Engineer: The target is an Enterococcus SGNH hydrolase-type esterase domain-containing protein: MHIYLSGDSLIARHEGYQQPILNHLLKEKDASIKITNTAVPGINSQQFLHQYNKLGPNQNFDYLVVLLGTNDLATHKQISLEQFKININEIITRLLKRYHSQQIILVSPPPVDENKQQFRTNHLVLTYSKILEEECIAYNLKFLSLYQLLSNQEVPVTQLLQGTLDDGLHFGETAYSIFSDALYELFVECKY

The starting design is a nanobody: QVQLVESGGGSVQAGGSLRLSCAASGVTSSTNSLGWFRQAPGKQREFVAAILLSNGSTYYADSVKGRFTITRDNAKNTMYLQMDSLKPEDTAVYYCNAYRRRSAYSNRNYWGQGTQVTVSS

Modelled complex:
Amino acid sequence: MHIYLSGDSLIARHEGYQQPILNHLLKEKDASIKITNTAVPGINSQQFLHQYNKLGPNQNFDYLVVLLGTNDLATHKQISLEQFKININEIITRLLKRYHSQQIILVSPPPVDENKQQFRTNHLVLTYSKILEEECIAYNLKFLSLYQLLSNQEVPVTQLLQGTLDDGLHFGETAYSIFSDALYELFVECKY
Amino acid sequence: QVQLVESGGGSVQAGGSLRLSCAASGVTSSTNSLGWFRQAPGKQREFVAAILLSNGSTYYADSVKGRFTITRDNAKNTMYLQMDSLKPEDTAVYYCNAYRRRSAYSNRNYWGQGTQVTVSS
Repeated sequence: MHIYLSGDSLIARHEGYQQPILNHLLKEKDASIKITNTAVPGINSQQFLHQYNKLGPNQNFDYLVVLLGTNDLATHKQISLEQFKININEIITRLLKRYHSQQIILVSPPPVDENKQQFRTNHLVLTYSKILEEECIAYNLKFLSLYQLLSNQEVPVTQLLQGTLDDGLHFGETAYSIFSDALYELFVECKY
Repeated sequence: QVQLVESGGGSVQAGGSLRLSCAASGVTSSTNSLGWFRQAPGKQREFVAAILLSNGSTYYADSVKGRFTITRDNAKNTMYLQMDSLKPEDTAVYYCNAYRRRSAYSNRNYWGQGTQVTVSS
């Protein structure tokens, strides 16, 4: 199984490992998994589109995983909601030229600890995540809400958000384990 | 269970019109969208149009914008695709689709069996 992973720092981070922690955790679940990870810390949807020829998928993959929006919603460098929708729509239509809709998984931004985050609120996370969800529903893509996934655990979300940066955004290994489990379930899900 | 049955396919000359219907049973408030996909011989199944059930927003592939119109009759649980200004490139099997979100990451797709549309030059 060959997986394309891309997005921002949430996909790119190592969290103490010798490679991106998602790469490590997914290969640990299934040793046959091969990963192409093109994630760029700090990237937003507009920068991803601008660099699509470099960062976008360019070979056969079984699944494509893209997490964008975390930097789009940040108030100090915000991409407007309308422009975010335009950018996401264009990314999806480019992907659909080469890949089936059910090979494409969009991942929305995680919850944030508002006591630590100066430029991000959970209202903004939910607002931008709704655009991603609606686009996935419209185009029949797979969608993963990190907000719902991490907020519905028995462990308090603020504890899950304690990664090595401790900044209320970049979550720790427990949250990555939950995230990688959800992704793997999407990879092995039978189409109906 | 969601069940989808397409009808209205057929043969037309280029420039003509067809109206496809999709009778959708088992559609509940948990169903997020109804839509149309198509598959031409030797090609991948591609998106055509969709309508979101929460707010009625419509989406179209670039290749059909301005020529195709998706609508829904809530009373009859029927979705329609009005296809105008048809081109030979629109020749395909057209599939009705329903999309349902179930959880943070669980999604389900329901498909009809398809209806053939053939456009002659």

How does it sit?

Analyst: Every structure and outcome here is computed, not measured, and numbering runs sequentially along each chain. The binder's CDR1 and CDR2 meet the target helix carrying Ile137 and Ala138. CDR3 runs past the target's Asn140 loop and along the following strand, reaching helices around Leu149 and Leu186.

Engineer: Would p.Asn97Met be a step backward for this binder?

Analyst: Yes, predicted binding worsens sharply. The binder's Asn97, in CDR3, hydrogen-bonds to the target's Asn140, whereas the mutant cannot be placed reliably. Methionine is longer and lacks the amide, so it probably suits this polar spot poorly.

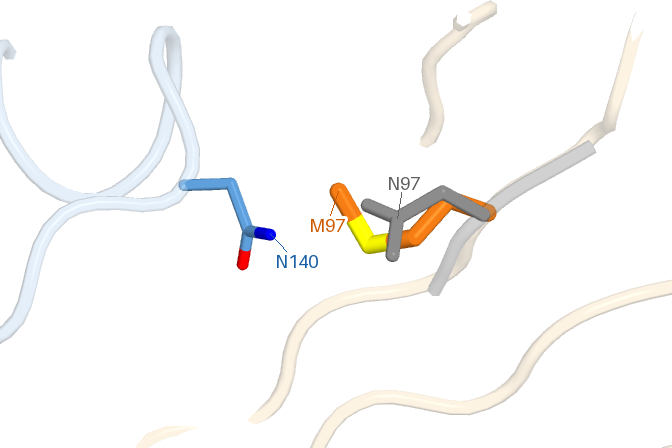
Close-up of p.Asn97Met by the target's Asn140, with the old side chain gray, the new one orange and target residues blue. Only one of the repeated predictions is pictured each time, with dashes for its possible hydrogen bonds; the description keeps to bonds found in a majority of the models.

Engineer: Does p.Asn107Gln make it a weaker binder?

Analyst: No, a much stronger one in the prediction. In CDR3, asparagine only grazes the target, while glutamine lies against the target's Lys142 and hydrogen-bonds to its Phe143 backbone. The extra methylene apparently brings the amide within reach of the strand. This mutant becomes the working design.

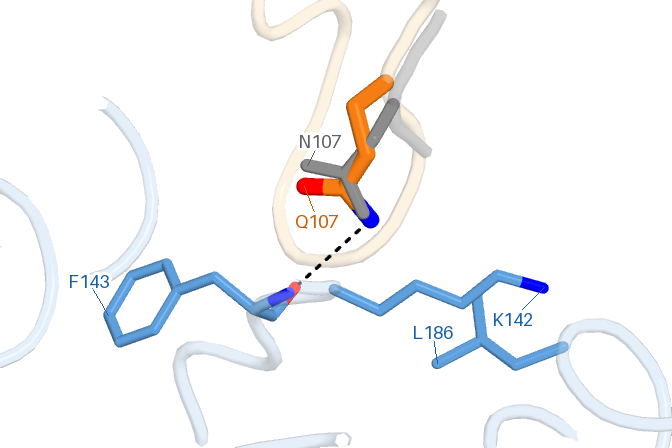
p.Asn107Gln beside the target's Lys142 and Phe143.

Engineer: After p.Tyr59Phe, does binding go down?

Analyst: Yes, predicted binding drops. Either ring at this CDR2 position rests on the target's Ala138 and Tyr139, so the contacts don't explain it. The missing hydroxyl may matter to polar neighbors such as the target's Lys85.

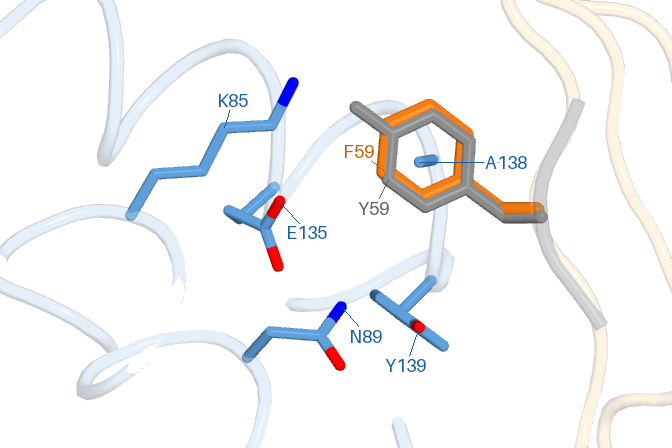
p.Tyr59Phe with the target's Lys85, Glu135, Ala138 and Tyr139.

Engineer: Does p.Leu52Phe reduce binding?

Analyst: Yes, a large reduction is predicted. The binder's Leu52, in CDR2, nestles against the target's Glu134, Ile137 and Ala138. With phenylalanine no dependable pose emerges, perhaps because a rigid ring is too bulky against that helix.

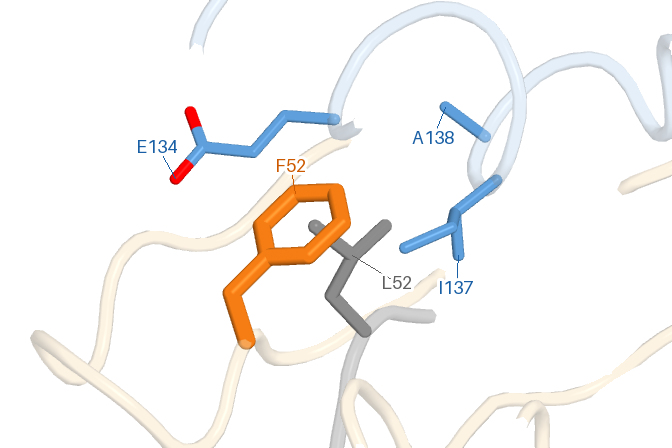
p.Leu52Phe by the target's Glu134, Ile137 and Ala138.

Engineer: Following p.Thr31Leu + p.Leu53Ile, how does the binder compare with the working design?

Analyst: It is predicted to bind better, so both mutations stay. Neither position, in CDR1 and CDR2 respectively, touches the target consistently before or after. The binder even loses Arg45's backbone hydrogen bond to the target's His100, and Arg101's contact with the target's Ile137. The gain is unexplained, and neither mutation can take sole credit.

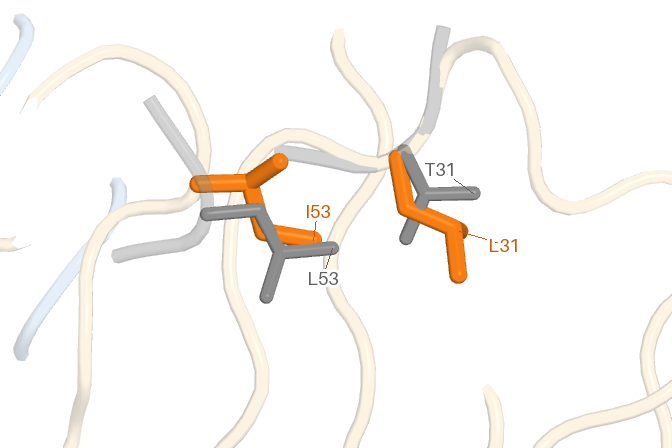
p.Thr31Leu + p.Leu53Ile, with no target residue close enough to draw.

Engineer: Would p.Ala104Tyr be a step backward?

Analyst: Yes, a big one for predicted binding. Like alanine, tyrosine at this CDR3 position keeps a backbone-to-backbone hydrogen bond with the target's Ser145 and touches its Gln148 and Leu149. The contacts show no cause, though space may be tight for a ring.

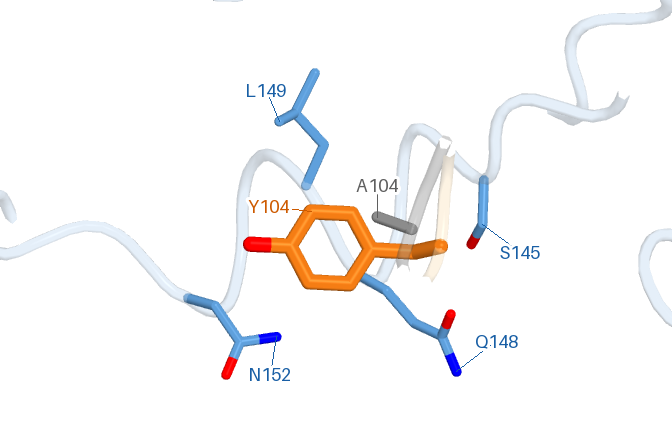
p.Ala104Tyr near the target's Ser145, Gln148 and Leu149.

Engineer: Does p.Tyr99Val + p.Gln107Ala weaken the binder?

Analyst: Yes, it is predicted to be far weaker. The binder's Tyr99, in CDR3, covers the target's Ile137 and Asn140 and hydrogen-bonds to its Leu141 backbone; valine keeps only Ile137. Alanine gives up glutamine's hold on the strand, and the binder's Ser33 loses its hydrogen bond to the Ile137 backbone. Both shorter side chains may contribute.

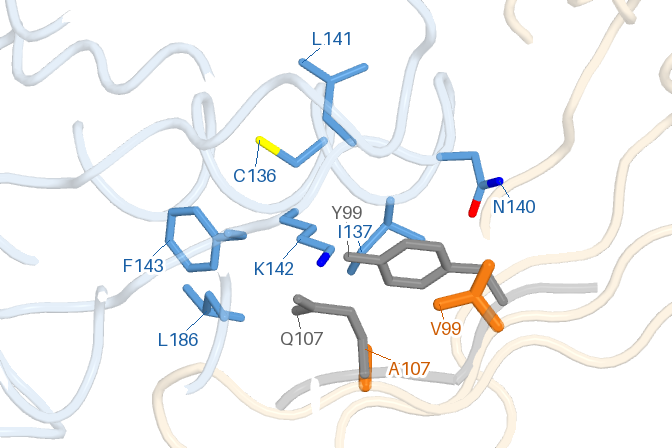
p.Tyr99Val + p.Gln107Ala along the target's Ile137 and Asn140 to Phe143.

Engineer: Is binding lower after p.Tyr105Leu?

Analyst: Yes, much lower in the prediction. This CDR3 tyrosine lies among the target's Leu144, Leu149, Ala182, Glu185 and Leu186, hydrogen-bonding to Glu185. Leucine reaches only Ala182 and Leu186, and the neighboring backbone bond to the target's Ser145 disappears. This patch seems to need a broad ring with a polar tip.

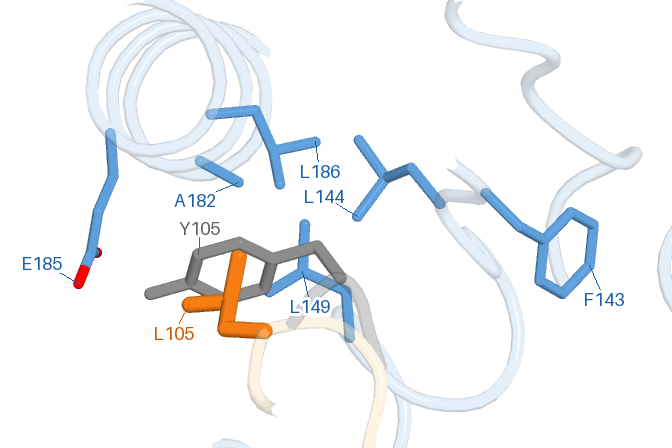
p.Tyr105Leu among the target's Leu144, Leu149, Ala182, Glu185 and Leu186.

Engineer: Does p.Arg102Pro reduce binding?

Analyst: Yes, predicted binding falls steeply. The binder's Arg102 has no lasting target contact, yet the mutant finds no reliable pose. Proline restricts the backbone and removes its amide hydrogen, which could distort CDR3.

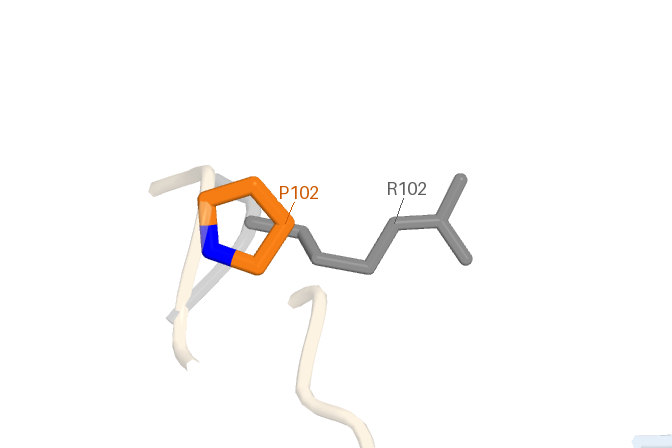
p.Arg102Pro, with no target residue near enough to show.

Engineer: How does p.Ser33Asn compare with the working design?

Analyst: Predicted binding is comparable, so serine stays. Asparagine at this CDR1 position preserves the hydrogen bond to the target's Ile137 backbone and also leans on that residue, with no evident benefit.

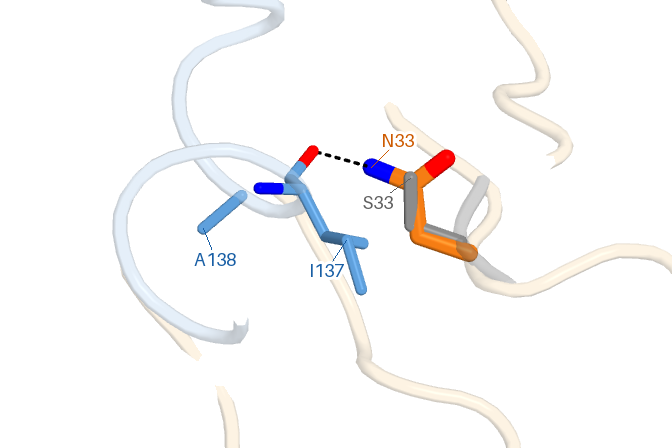
p.Ser33Asn beside the target's Ile137 and Ala138.

Engineer: Would p.Ser33Ile + p.Gln107Met be a step backward?

Analyst: Yes, predicted binding is far worse, and the binder's placement becomes uncertain. Neither new side chain can donate the hydrogen bonds that serine and glutamine make to the target's backbone at Ile137 and Phe143. The blame can't be divided between them.

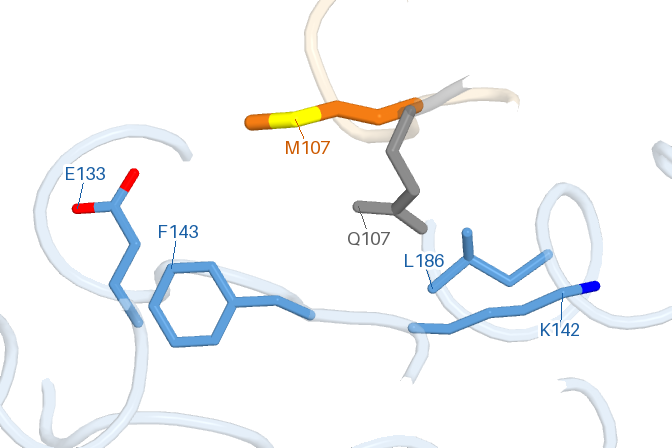
The p.Gln107Met mutation of this pair, near the target's Lys142 and Phe143.

Engineer: Does p.Tyr59Ile make a weaker binder?

Analyst: Yes, a much weaker one is predicted. In the current working design, Tyr59 hydrogen-bonds to the target's Lys85 and Glu135 besides resting on Ala138 and Tyr139. Isoleucine touches only the target's Glu134, and the binder's Tyr99 loses its hold on the Asn140 loop. Taken with the phenylalanine mutant, this suggests both ring and hydroxyl matter.

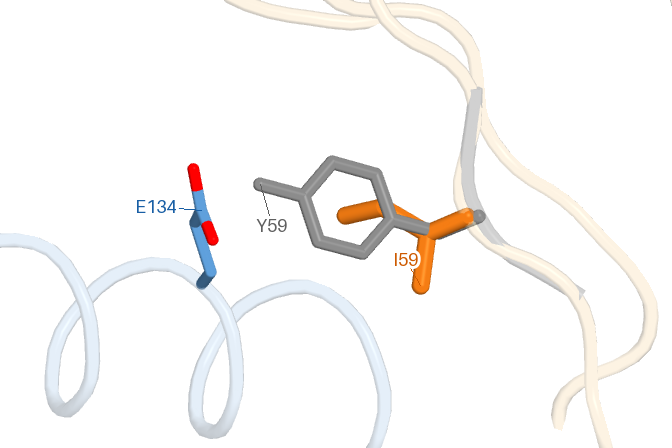
p.Tyr59Ile by the target's Glu134, with the old binder overlaid on the new pose.

Engineer: After p.Tyr99Leu, does binding go down?

Analyst: Yes, far down in the prediction, with no trustworthy pose. Leucine, like valine earlier, lacks the ring and hydroxyl that tyrosine sets against the target's Ile137, Asn140 and Leu141. Here the mutation stands alone, so this position appears sensitive in its own right.

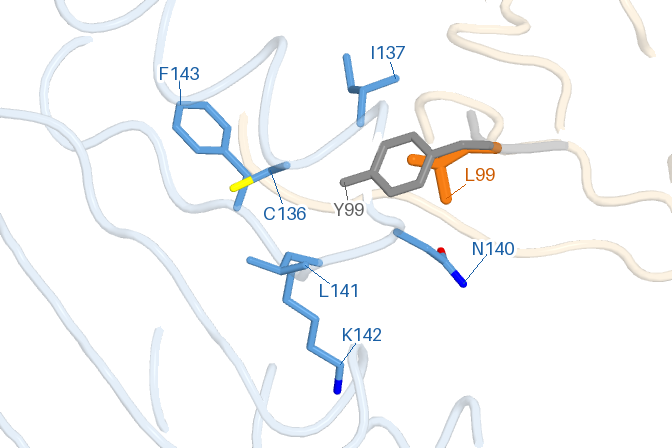
p.Tyr99Leu near the target's Ile137, Asn140 and Leu141.

Engineer: Does p.Ala104Phe reduce binding?

Analyst: Yes, the predicted loss is large. Phenylalanine keeps alanine's contacts and adds the target's Asn152. However, the binder's Arg101 shifts, trading its packing against the target's Glu133 and hydrogen bond to Gln148 for contacts with Ile137 and the Phe143 backbone. Both rings tried here fare badly, which suggests crowding.

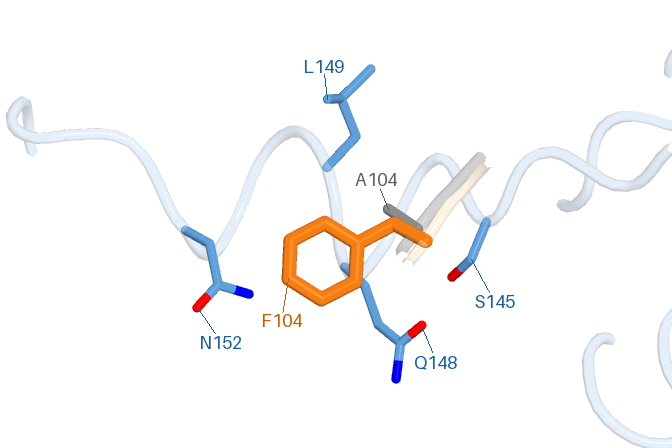
p.Ala104Phe with the target's Ser145, Gln148, Leu149 and Asn152.

Engineer: How does p.Arg101Ser compare with the working design?

Analyst: It is predicted to bind far worse. This CDR3 arginine forms a salt bridge with the target's Glu133, lies against Phe143 and hydrogen-bonds to Gln148. Short, uncharged serine keeps none of that. The binder's Ala104 and Tyr105 also slip off the target's Leu149, and its Asp62 ends up near the target's like-charged Glu90. Arginine probably anchors the loop.

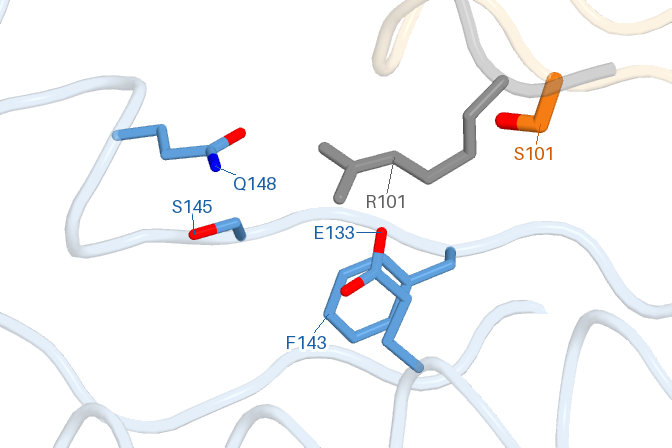
p.Arg101Ser facing the target's Glu133, Phe143 and Gln148.

Engineer: Would p.Arg100Glu be a step backward?

Analyst: No, predicted binding more or less stands still, and arginine stays. Neither side chain at this CDR3 position engages the target consistently, which may be why reversing the charge is tolerated. The binder's Tyr99 gains contact with the target's Cys136.

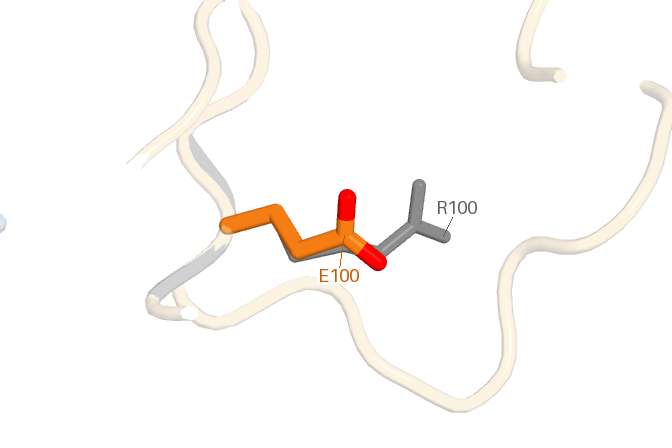
p.Arg100Glu, with no target residue within drawing range.

Engineer: Does p.Ser33Gly make a weaker binder?

Analyst: No, a stronger one is predicted, and it becomes the working design. Glycine loses the hydrogen bond to the target's Ile137 and merely brushes it, while the binder's Tyr99 gains the target's Cys136. That contact also appeared with p.Arg100Glu without helping, so it is an incomplete explanation. Glycine's backbone freedom may let CDR1 settle better.

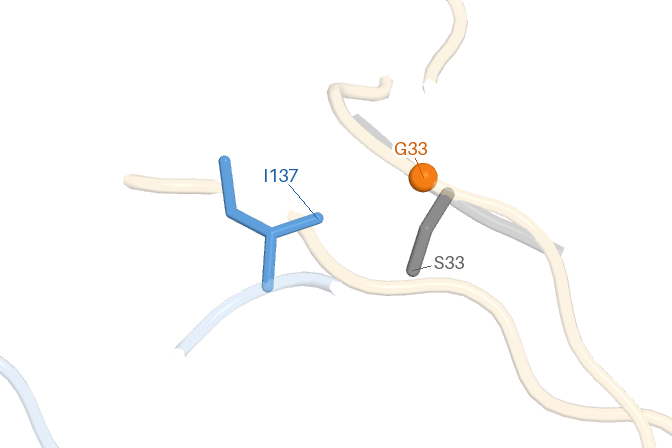
p.Ser33Gly beside the target's Ile137.

Engineer: Which design is best overall?

Analyst: The one carrying p.Thr31Leu + p.Ser33Gly + p.Leu53Ile + p.Asn107Gln. It has a confidently modelled interface and is predicted to bind far better than the start: QVQLVESGGGSVQAGGSLRLSCAASGVTSSLNGLGWFRQAPGKQREFVAAILISNGSTYYADSVKGRFTITRDNAKNTMYLQMDSLKPEDTAVYYCNAYRRRSAYSQRNYWGQGTQVTVSS

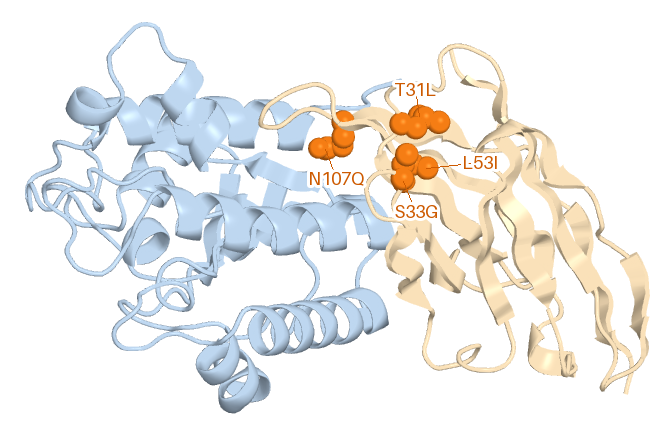
The final complex, target pale blue and binder pale orange, with side chains that differ from the start as orange spheres.

Engineer: What does this target want from a binder?

Analyst: The predictions favor a CDR3 that follows the target's strand: Gln107 reaching the Phe143 backbone, a small Ala104 pairing with Ser145, and a long, positive Arg101 meeting Glu133. They favor tyrosines that both pack and hydrogen-bond, at binder position 59 near the target's Lys85, at 99 by its Asn140 loop, and at 105 by its Glu185. The binder also does best keeping Leu52 against the helix and polar Asn97, with glycine at 33.

They argue against aromatic rings at binder positions 52 and 104, aliphatic replacements for those tyrosines, methionine at 97, serine at 101 and proline at 102.